The target is an HTH arsR-type domain-containing protein from Pseudomonadota: MEDKYVIKALAALAQPNRLQIFRLLVVKGAEGLTPALIAEELGMPANTLSFHLKELMHADLISQERSGRMAFPQISRHFS

The starting antibody Fv, numbered sequentially along each chain: VH: QVQLQQSGAELVKPGASVKLSCKASGYTFTSHDMNWVRQRPEQGLEWIGWIYPKDGDTQYNEKFKGKATLTTDTSSSTAYMQLSRLTSEDSAVYFCARLSESYSYDYWGQGTLVTVSA VL: DIVMTQSPATLSVTPGDRVSLSCRASQSVSYYLHWYQQKSHESPRLLIKYAKFLESGIPSRFSGSGSGSDFTLSINSVEPEDVGVYYCQNYSGDRTTFGAGTKLELK

Structure prediction before any mutation:
Amino acid sequence: MEDKYVIKALAALAQPNRLQIFRLLVVKGAEGLTPALIAEELGMPANTLSFHLKELMHADLISQERSGRMAFPQISRHFS
Amino acid sequence: QVQLQQSGAELVKPGASVKLSCKASGYTFTSHDMNWVRQRPEQGLEWIGWIYPKDGDTQYNEKFKGKATLTTDTSSSTAYMQLSRLTSEDSAVYFCARLSESYSYDYWGQGTLVTVSA
Amino acid sequence: DIVMTQSPATLSVTPGDRVSLSCRASQSVSYYLHWYQQKSHESPRLLIKYAKFLESGIPSRFSGSGSGSDFTLSINSVEPEDVGVYYCQNYSGDRTTFGAGTKLELK
């Protein structure tokens, strides 16, 4: 893995909210956590969560999985 | 403040059709599925189906396919359910309910009583 | 199709009792189970989201637990106003399933 991708990932995790989200997804993400459930678990406002999910996605740390119309952020496969 | 206002009680004969309405206010009507739920006398809740007002997509409980038809009018923020070929088994209270981002029903209409009587 | 089985069908209680209502899914629904209260001649009222998170305005005597396929709604000290029917609900595969309900009544 090139250093620039590792640095990008570390930069995205160098924020308390994004670190909380990422850790929750590592522990429970395989069970399918919707954004609304993540917000409840972390006590995080929905718009704050949405912003940080987008930042984690941009860094390729997470991706979006779907089951019908339900969407679940999950840890990206290349980090698992 | 979110509100779902349903149309008044209906008394109809077997074989007829009715069209029930559910007028939404206090939120962006096109951003949430509208669901319909039947409750027969002394019985539990039965999910009928949903409609997504933004694009008109629907999903029905198999039991209600051919019985219920869901539509919306986005200009009036109103959801409709047509019930066709009514029998006495269709006598019930019918609720509309909004699907939340949590996939729960956070707001419900007051219910519309439909009575099918010869 | 997912079937939600609630037990008991009826529960007779005295005010102050601690009670538990069961909801079991025929297959895992993860955390996607919600609880509703319906009082006589009223619309259902959302009590609990995602098995355990109390909806705003719901008294703290209500709580929920469980995940997967086995869920419990608890009332730690029943009050007379809690009389009604309690339903569990799941959303999965773009479909909703309700349990048949548990009727809570006073002795």
């Amino acid at each position: 893995m090139e250093d620039k991708y590792v640095i990008k990932a570390l930069a995205a995790l160098a924020q308390p909210n994004r670190l909380q989200i990422f850790r929750l997804l590592v522990v429970k993400g395989a069970e399918g956590l919707t954004p609304a459930l993540i917000a409840e678990e972390l006590g995080m406002p929905a718009n704050t969560l949405s912003f940080h999910l987008k930042e984690l996605m941009h860094a390729d740390l997470i991706s979006q999985e779907r089951s019908g119309r339900m969407a679940f952020p999950q840890i990206s496969r290349h980090f698992s | 403040q979110v509100q779902l206002q349903q149309s008044g009680a209906e008394l109809v004969k077997p074989g007829a059709s009715v069209k029930l309405s559910c007028k939404a206010s206090g939120y962006t009507f096109t951003s949430h599925d509208m669901n319909w739920v039947r409750q027969r006398p002394e019985q539990g809740l039965e999910w009928i189906g949903w409609i997504y007002p933004k694009d008109g997509d629907t999903q029905y409980n198999e039991k209600f396919k051919g019985k219920a038809t869901l539509t919306t009018d986005t200009s009036s923020s109103t959801a409709y359910m047509q019930l066709s070929r009514l029998t006495s088994e269709d006598s019930a209270v019918y609720f509309c309910a909004r699907l939340s981002e949590s996939y729960s029903y956070d707001y419900w209409g007051q219910g519309t009583l439909v009575t099918v009587s010869a | 199709d997912i079937v939600m089985t609630q037990s008991p069908a009826t529960l007779s209680v005295t005010p102050g009792d601690r009670v538990s209502l069961s909801c079991r899914a025929s297959q895992s629904v993860s955390y996607y189970l919600h609880w509703y209260q319906q009082k006589s001649h009223e619309s259902p009222r959302l009590l609990i989201k995602y098995a355990k998170f109390l909806e705003s305005g719901i008294p703290s005597r209500f709580s929920g637990s469980g995940s997967g396929s086995d869920f419990t709604l608890s009332i730690n000290s029943v009050e007379p106003e809690d009389v009604g029917v309690y339903y569990c609900q799941n959303y999965s595969g773009d479909r909703t399933t309700f349990g048949a309900g548990t009727k809570l009544e006073l002795k």

Nothing here is measured; all structures and effects on binding are a model's predictions.

Q: Does light-chain Y50D/K52P damage the interface?

A: Yes, binding likely suffers badly, and the starting design remains the baseline. There, light-chain Tyr50 hydrogen-bonds to target Thr34 and rests against Ala36 and Leu37, while light-chain Lys52 forms a salt bridge with target Glu41. The variant cannot be placed reliably, but adding an acid and removing a base probably suits this acidic helix poorly.

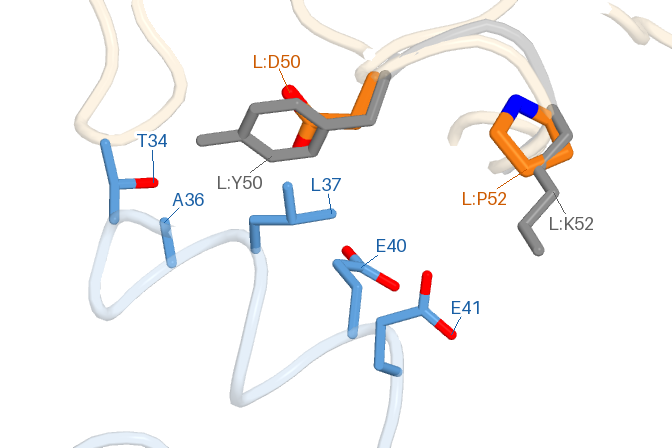
Light-chain Y50D/K52P is overlaid on the earlier pose near target Thr34, Leu37 and Glu41, with old side chains gray, new ones orange and target residues blue. The close-ups each come from a single predicted structure, whose polar contacts are dashed; the discussion ignores those that don't recur across predictions.

Q: Should I expect heavy-chain D57G with light-chain Y31A to leave binding intact, or change it?

A: Leave it about intact, the model predicts, so the baseline stays. Heavy-chain position 57 loses its salt bridge to target Arg69. Light-chain Ala31 only grazes target Leu37, giving up tyrosine's packing and its hydrogen bond to target Glu31. These contacts seem dispensable here.

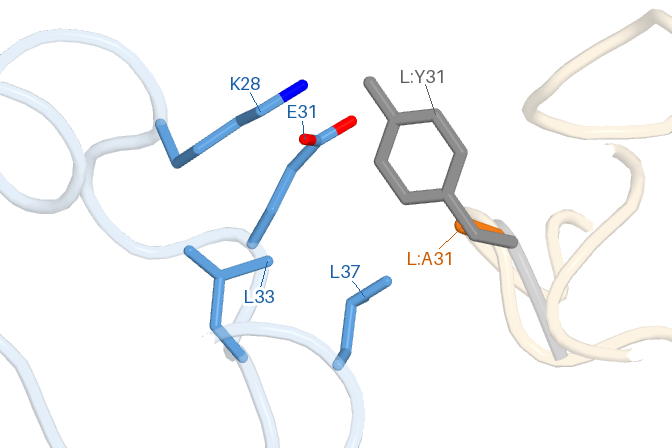
Light-chain Y31A is shown beside target Glu31, Leu33 and Leu37.

Q: Quick question: does heavy-chain W50Q/D57E improve binding?

A: Yes, predicted binding goes up, and this becomes the baseline. In CDR-H2, Gln50 only brushes target Arg69, where tryptophan lay against it, and Glu57 does not keep aspartate's salt bridge. Heavy-chain Asp33 now packs against the arginine, though the contacts do not fully explain the gain.

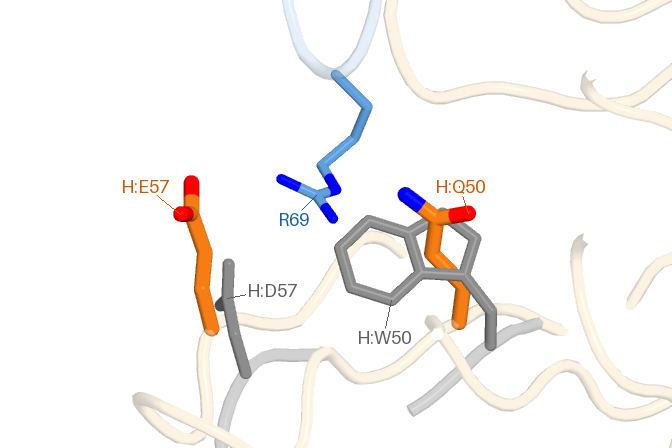
Heavy-chain W50Q/D57E is shown around target Arg69.

Q: How does light-chain Y31W/F53D fare compared with the baseline?

A: It fares far worse in the prediction and is dropped, with no dependable pose. In the baseline, light-chain Tyr31 hydrogen-bonds to target Glu31, and light-chain Phe53 lies across target Glu40 and Glu41. Aspartate could repel that acidic pair, but this round does not separate the mutations.

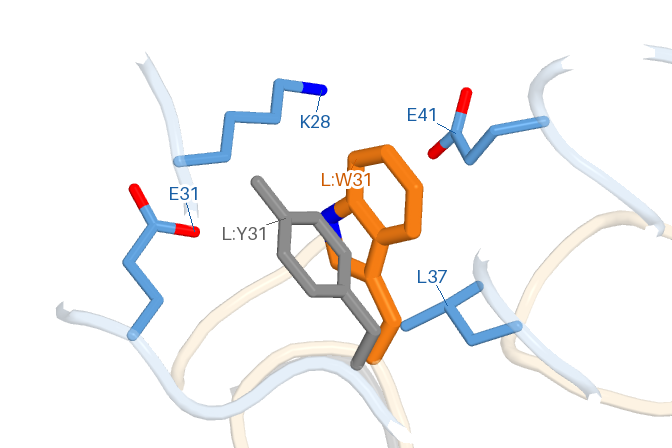
Light-chain Y31W is overlaid on the earlier pose near target Lys28, Glu31, Leu37 and Glu41.

Q: Can you tell me whether light-chain F53H/S92G harms the interface?

A: Yes, binding likely suffers greatly, so the baseline stands. The variant's placement is uncertain. Light-chain Ser92 only skims target Met70 in the baseline, so histidine may be a poor substitute for the larger, nonpolar Phe53 ring. Glycine could also loosen CDR-L3.

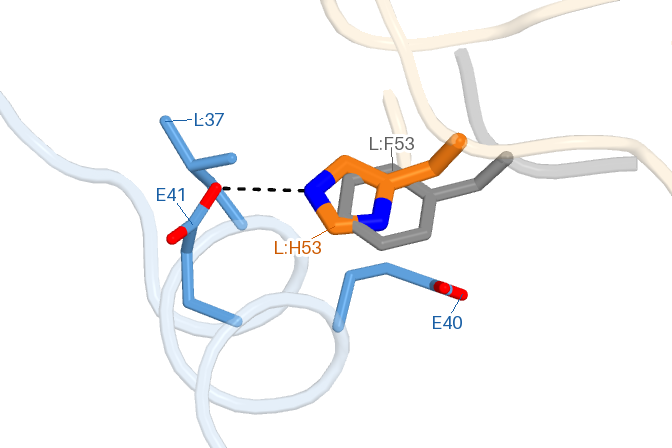
Light-chain F53H is shown with target Leu37, Glu40 and Glu41.

Q: Would heavy-chain Y52G preserve binding, or change it?

A: Change it for the better, by prediction, and the mutation is kept. The CDR-H2 ring that lay against target Arg69 is gone, and heavy-chain Asp55 and Glu57 both gain salt bridges to that arginine. Removing bulk probably lets the acids reach it. This apparently outweighs losses elsewhere, including the hydrogen bond from heavy-chain Tyr103 to the arginine's backbone.

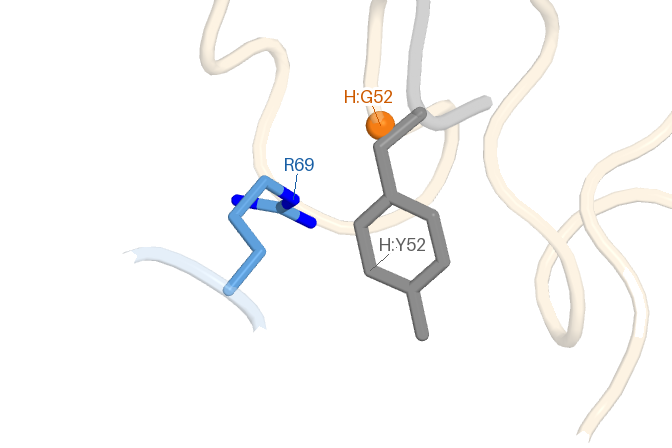
Heavy-chain Y52G is shown next to target Arg69.

Q: Does heavy-chain E57Y with light-chain F53N make the antibody bind better?

A: No, it is predicted to bind far worse and is discarded. Heavy-chain Tyr57 leans on target Arg69 but cannot supply glutamate's charge. Light-chain Asn53 scarcely reaches target Glu40 and Glu41, which phenylalanine covered. Either loss could be responsible.

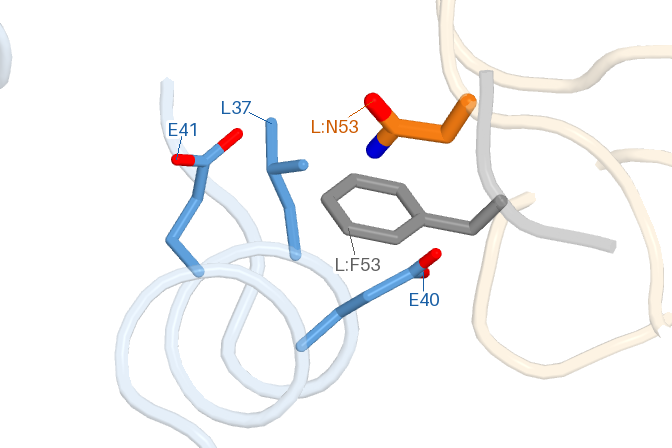
Light-chain F53N is shown by target Leu37, Glu40 and Glu41.

Q: How does light-chain S92L/G93N compare with the baseline?

A: It fares worse in the model and is not kept. In CDR-L3, Leu92 packs against target Met70 and Asn93 hydrogen-bonds to target Ser67. However, Gly93's backbone hydrogen bond to target Arg69 disappears, as does the heavy-chain Glu57 salt bridge. The larger side chains may disturb how the target loop sits.

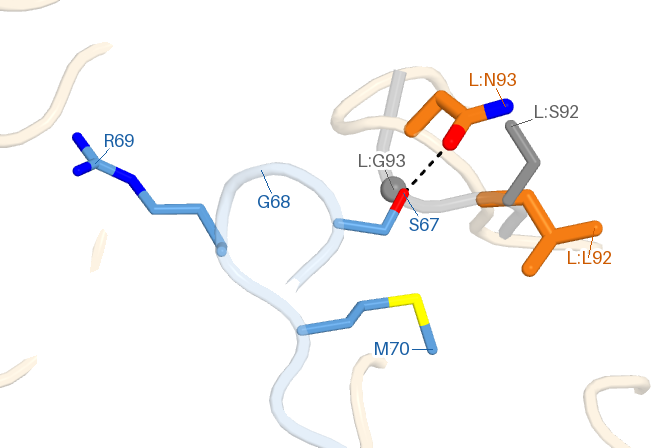
Light-chain S92L/G93N is shown along target Ser67 to Met70.

Q: Is light-chain Y31D/G93R damaging to the interface?

A: Yes, binding likely suffers, and the baseline is unchanged. Light-chain Asp31 trades packing against target Leu37 for a negative charge near target Glu41. Light-chain Arg93 hardly meets target Ser67 and loses the backbone bond to target Arg69. Both replacements of Gly93 lose that bond, suggesting glycine suits this close approach.

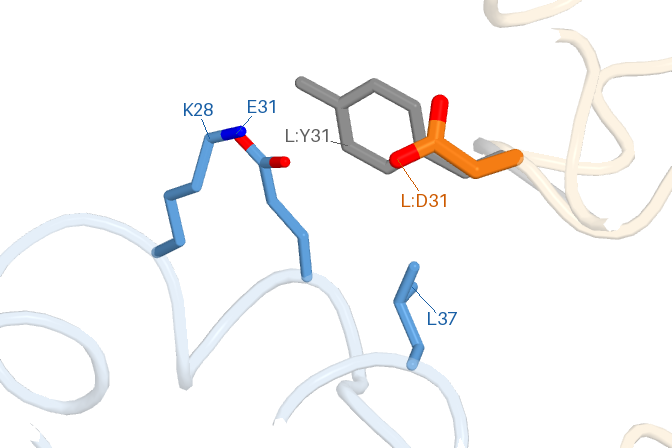
Light-chain Y31D is shown near target Lys28, Glu31 and Leu37.

Q: Should I expect binding to hold or shift with heavy-chain D33S/E57Y?

A: Expect a large shift for the worse, so neither mutation is kept. Both positions lose salt bridges to target Arg69: Ser33 in CDR-H1 makes no lasting contact, and Tyr57 offers only packing. Neutral side chains appear to be poor replacements for these acids.

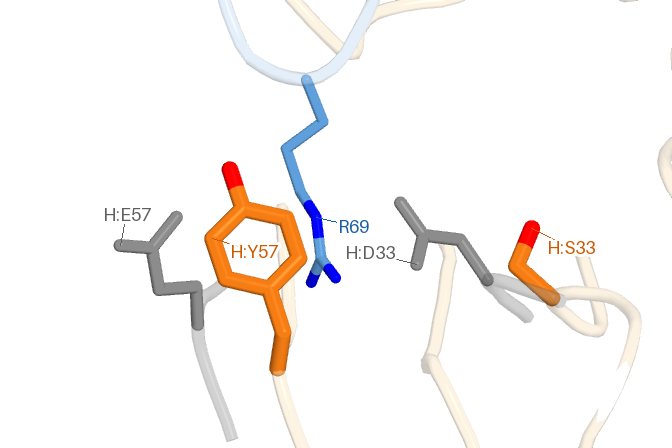
Heavy-chain D33S/E57Y is shown with target Arg69.

Q: Briefly, does light-chain S30H/Y32L strengthen binding?

A: Yes, computed binding goes up, and this becomes the baseline. In CDR-L1, His30 rests against target Glu31, replacing serine's hydrogen bond. Leu32 keeps a hydrophobic contact with target Met70 but loses tyrosine's hydrogen bonds to the backbone of target Gly32 and Thr34. The contacts do not explain the improvement or show which mutation drives it.

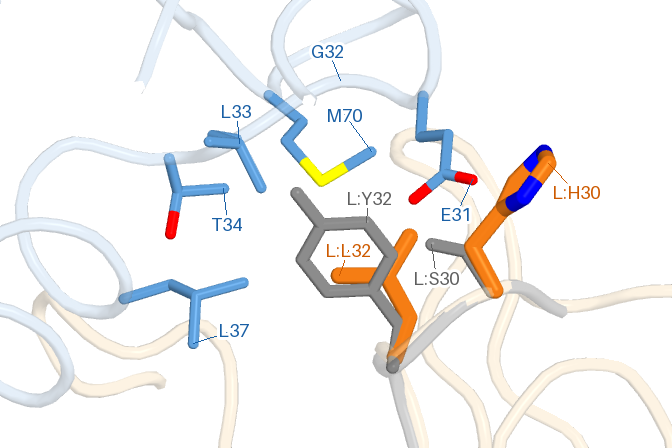
Light-chain S30H/Y32L is shown with target Glu31, Gly32, Thr34 and Met70.

Q: How does heavy-chain Q50D with light-chain Y31W fare against the baseline?

A: It is predicted to fare worse and is set aside. Light-chain Trp31 spreads over target Glu31 through Thr34 and adds hydrogen bonds. Heavy-chain Asp50 gains a salt bridge to target Arg69, but heavy-chain Glu57 loses its own. Extra contacts evidently need not make a better design.

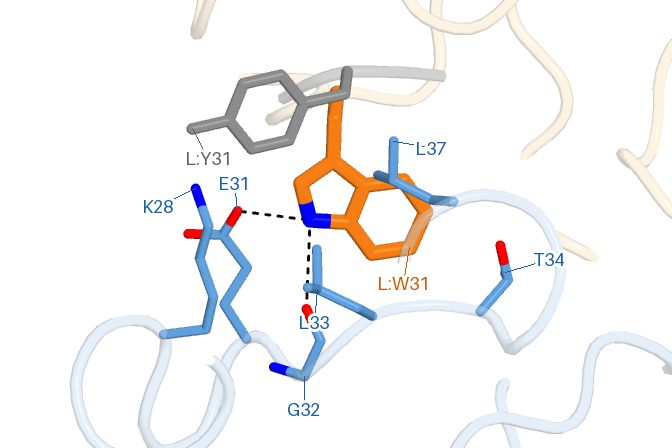
Light-chain Y31W is shown beside target Glu31 through Thr34 and Leu37.

Q: Does heavy-chain Q50D alone hurt the interface?

A: Yes, binding likely suffers, so Gln50 stays. Asp50 pairs with target Arg69, while heavy-chain Asp55 and Glu57 lose their salt bridges and heavy-chain Asp33 its packing. The new acid probably draws the arginine out of a better arrangement, which could also account for the previous round.

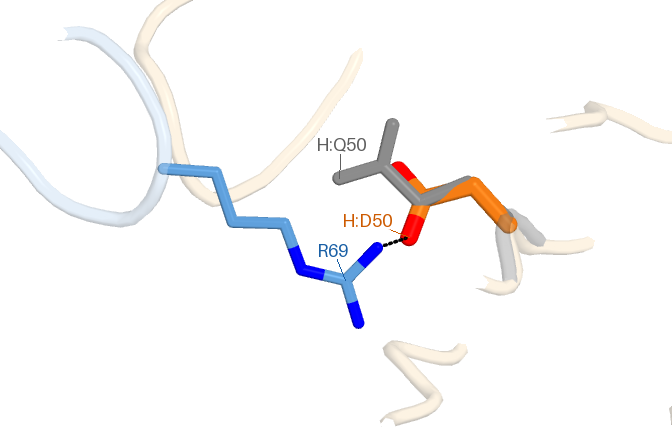
Heavy-chain Q50D is shown beside target Arg69.

Q: Will light-chain H30V/Y31W leave binding as it is, or change it?

A: Change it for the worse, the model suggests, and the baseline holds. Light-chain Val30 largely loses histidine's contact with target Glu31, although Trp31 extends to target Lys28 and Glu31. The backbone hydrogen bond from light-chain Ser92 to target Ser67 also goes. The broader ring apparently fails to compensate and may carry its own cost.

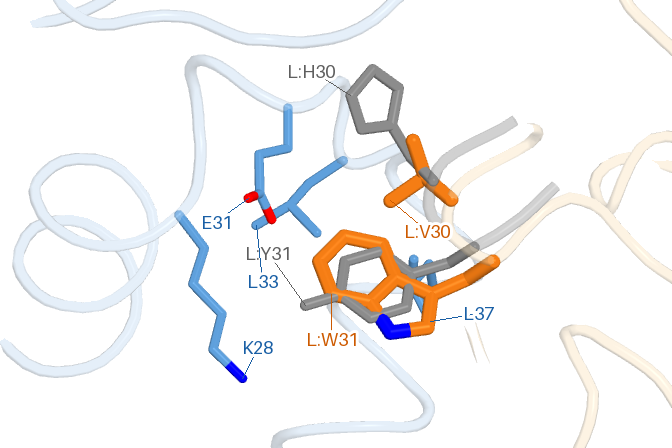
Light-chain H30V/Y31W is shown with target Lys28, Glu31, Leu33 and Leu37.

Q: Does heavy-chain Y103G with light-chain S92N give better binding?

A: No, predicted binding is far worse, and the pair is dropped. In CDR-H3, Tyr103 lies against target Thr34 and Met70 and hydrogen-bonds to the backbone of target Ala71; glycine does none of this. Light-chain Asn92 retains the backbone bond to target Ser67, so the missing tyrosine is the likelier cause, though it is not tested alone.

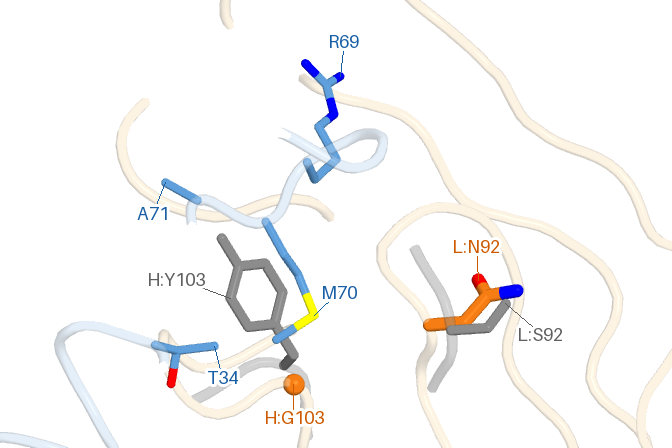
Heavy-chain Y103G and light-chain S92N are shown with target Thr34, Arg69, Met70 and Ala71.

The best design carries heavy-chain W50Q/Y52G/D57E and light-chain S30H/Y32L. It has a confidently modelled interface and is predicted to bind far better than the start: VH: QVQLQQSGAELVKPGASVKLSCKASGYTFTSHDMNWVRQRPEQGLEWIGQIGPKDGETQYNEKFKGKATLTTDTSSSTAYMQLSRLTSEDSAVYFCARLSESYSYDYWGQGTLVTVSA VL: DIVMTQSPATLSVTPGDRVSLSCRASQSVHYLLHWYQQKSHESPRLLIKYAKFLESGIPSRFSGSGSGSDFTLSINSVEPEDVGVYYCQNYSGDRTTFGAGTKLELK

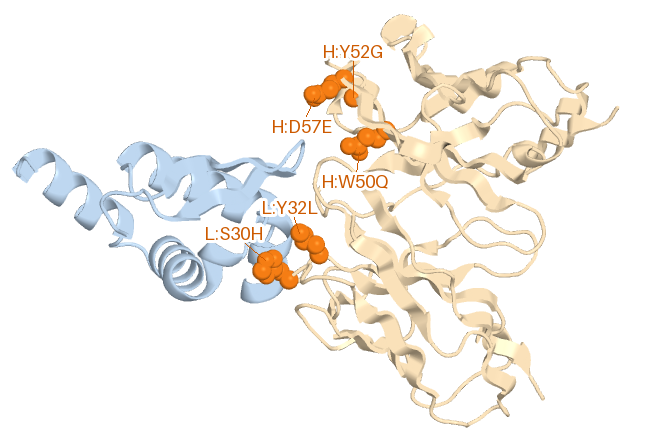
The final complex shows the target in pale blue and the binder in pale orange, with side chains that differ from the start as orange spheres.

The predictions favor an acidic, uncrowded site for target Arg69, formed by heavy-chain Asp33, Asp55 and Glu57, with glycine at 52 and neutral glutamine at 50. Around target Met70 they favor aromatic or hydrophobic side chains, as in heavy-chain Tyr103 and light-chain Leu32 and Tyr91, with light-chain Gly93 meeting the target backbone. Facing target Leu37, Glu40 and Glu41, the favored design has rings at light-chain 50 and 53 and lysines at light-chain 49 and 52, while light-chain His30 covers target Glu31.

The predictions argue against aspartate at heavy-chain 50. On the less direct evidence of paired mutations, they also discourage stripping the acids around target Arg69, removing heavy-chain Tyr103, or placing acids near the target's glutamates. In the light chain, they likewise weigh against polar replacements for Phe53, larger residues at 93 and tryptophan at 31.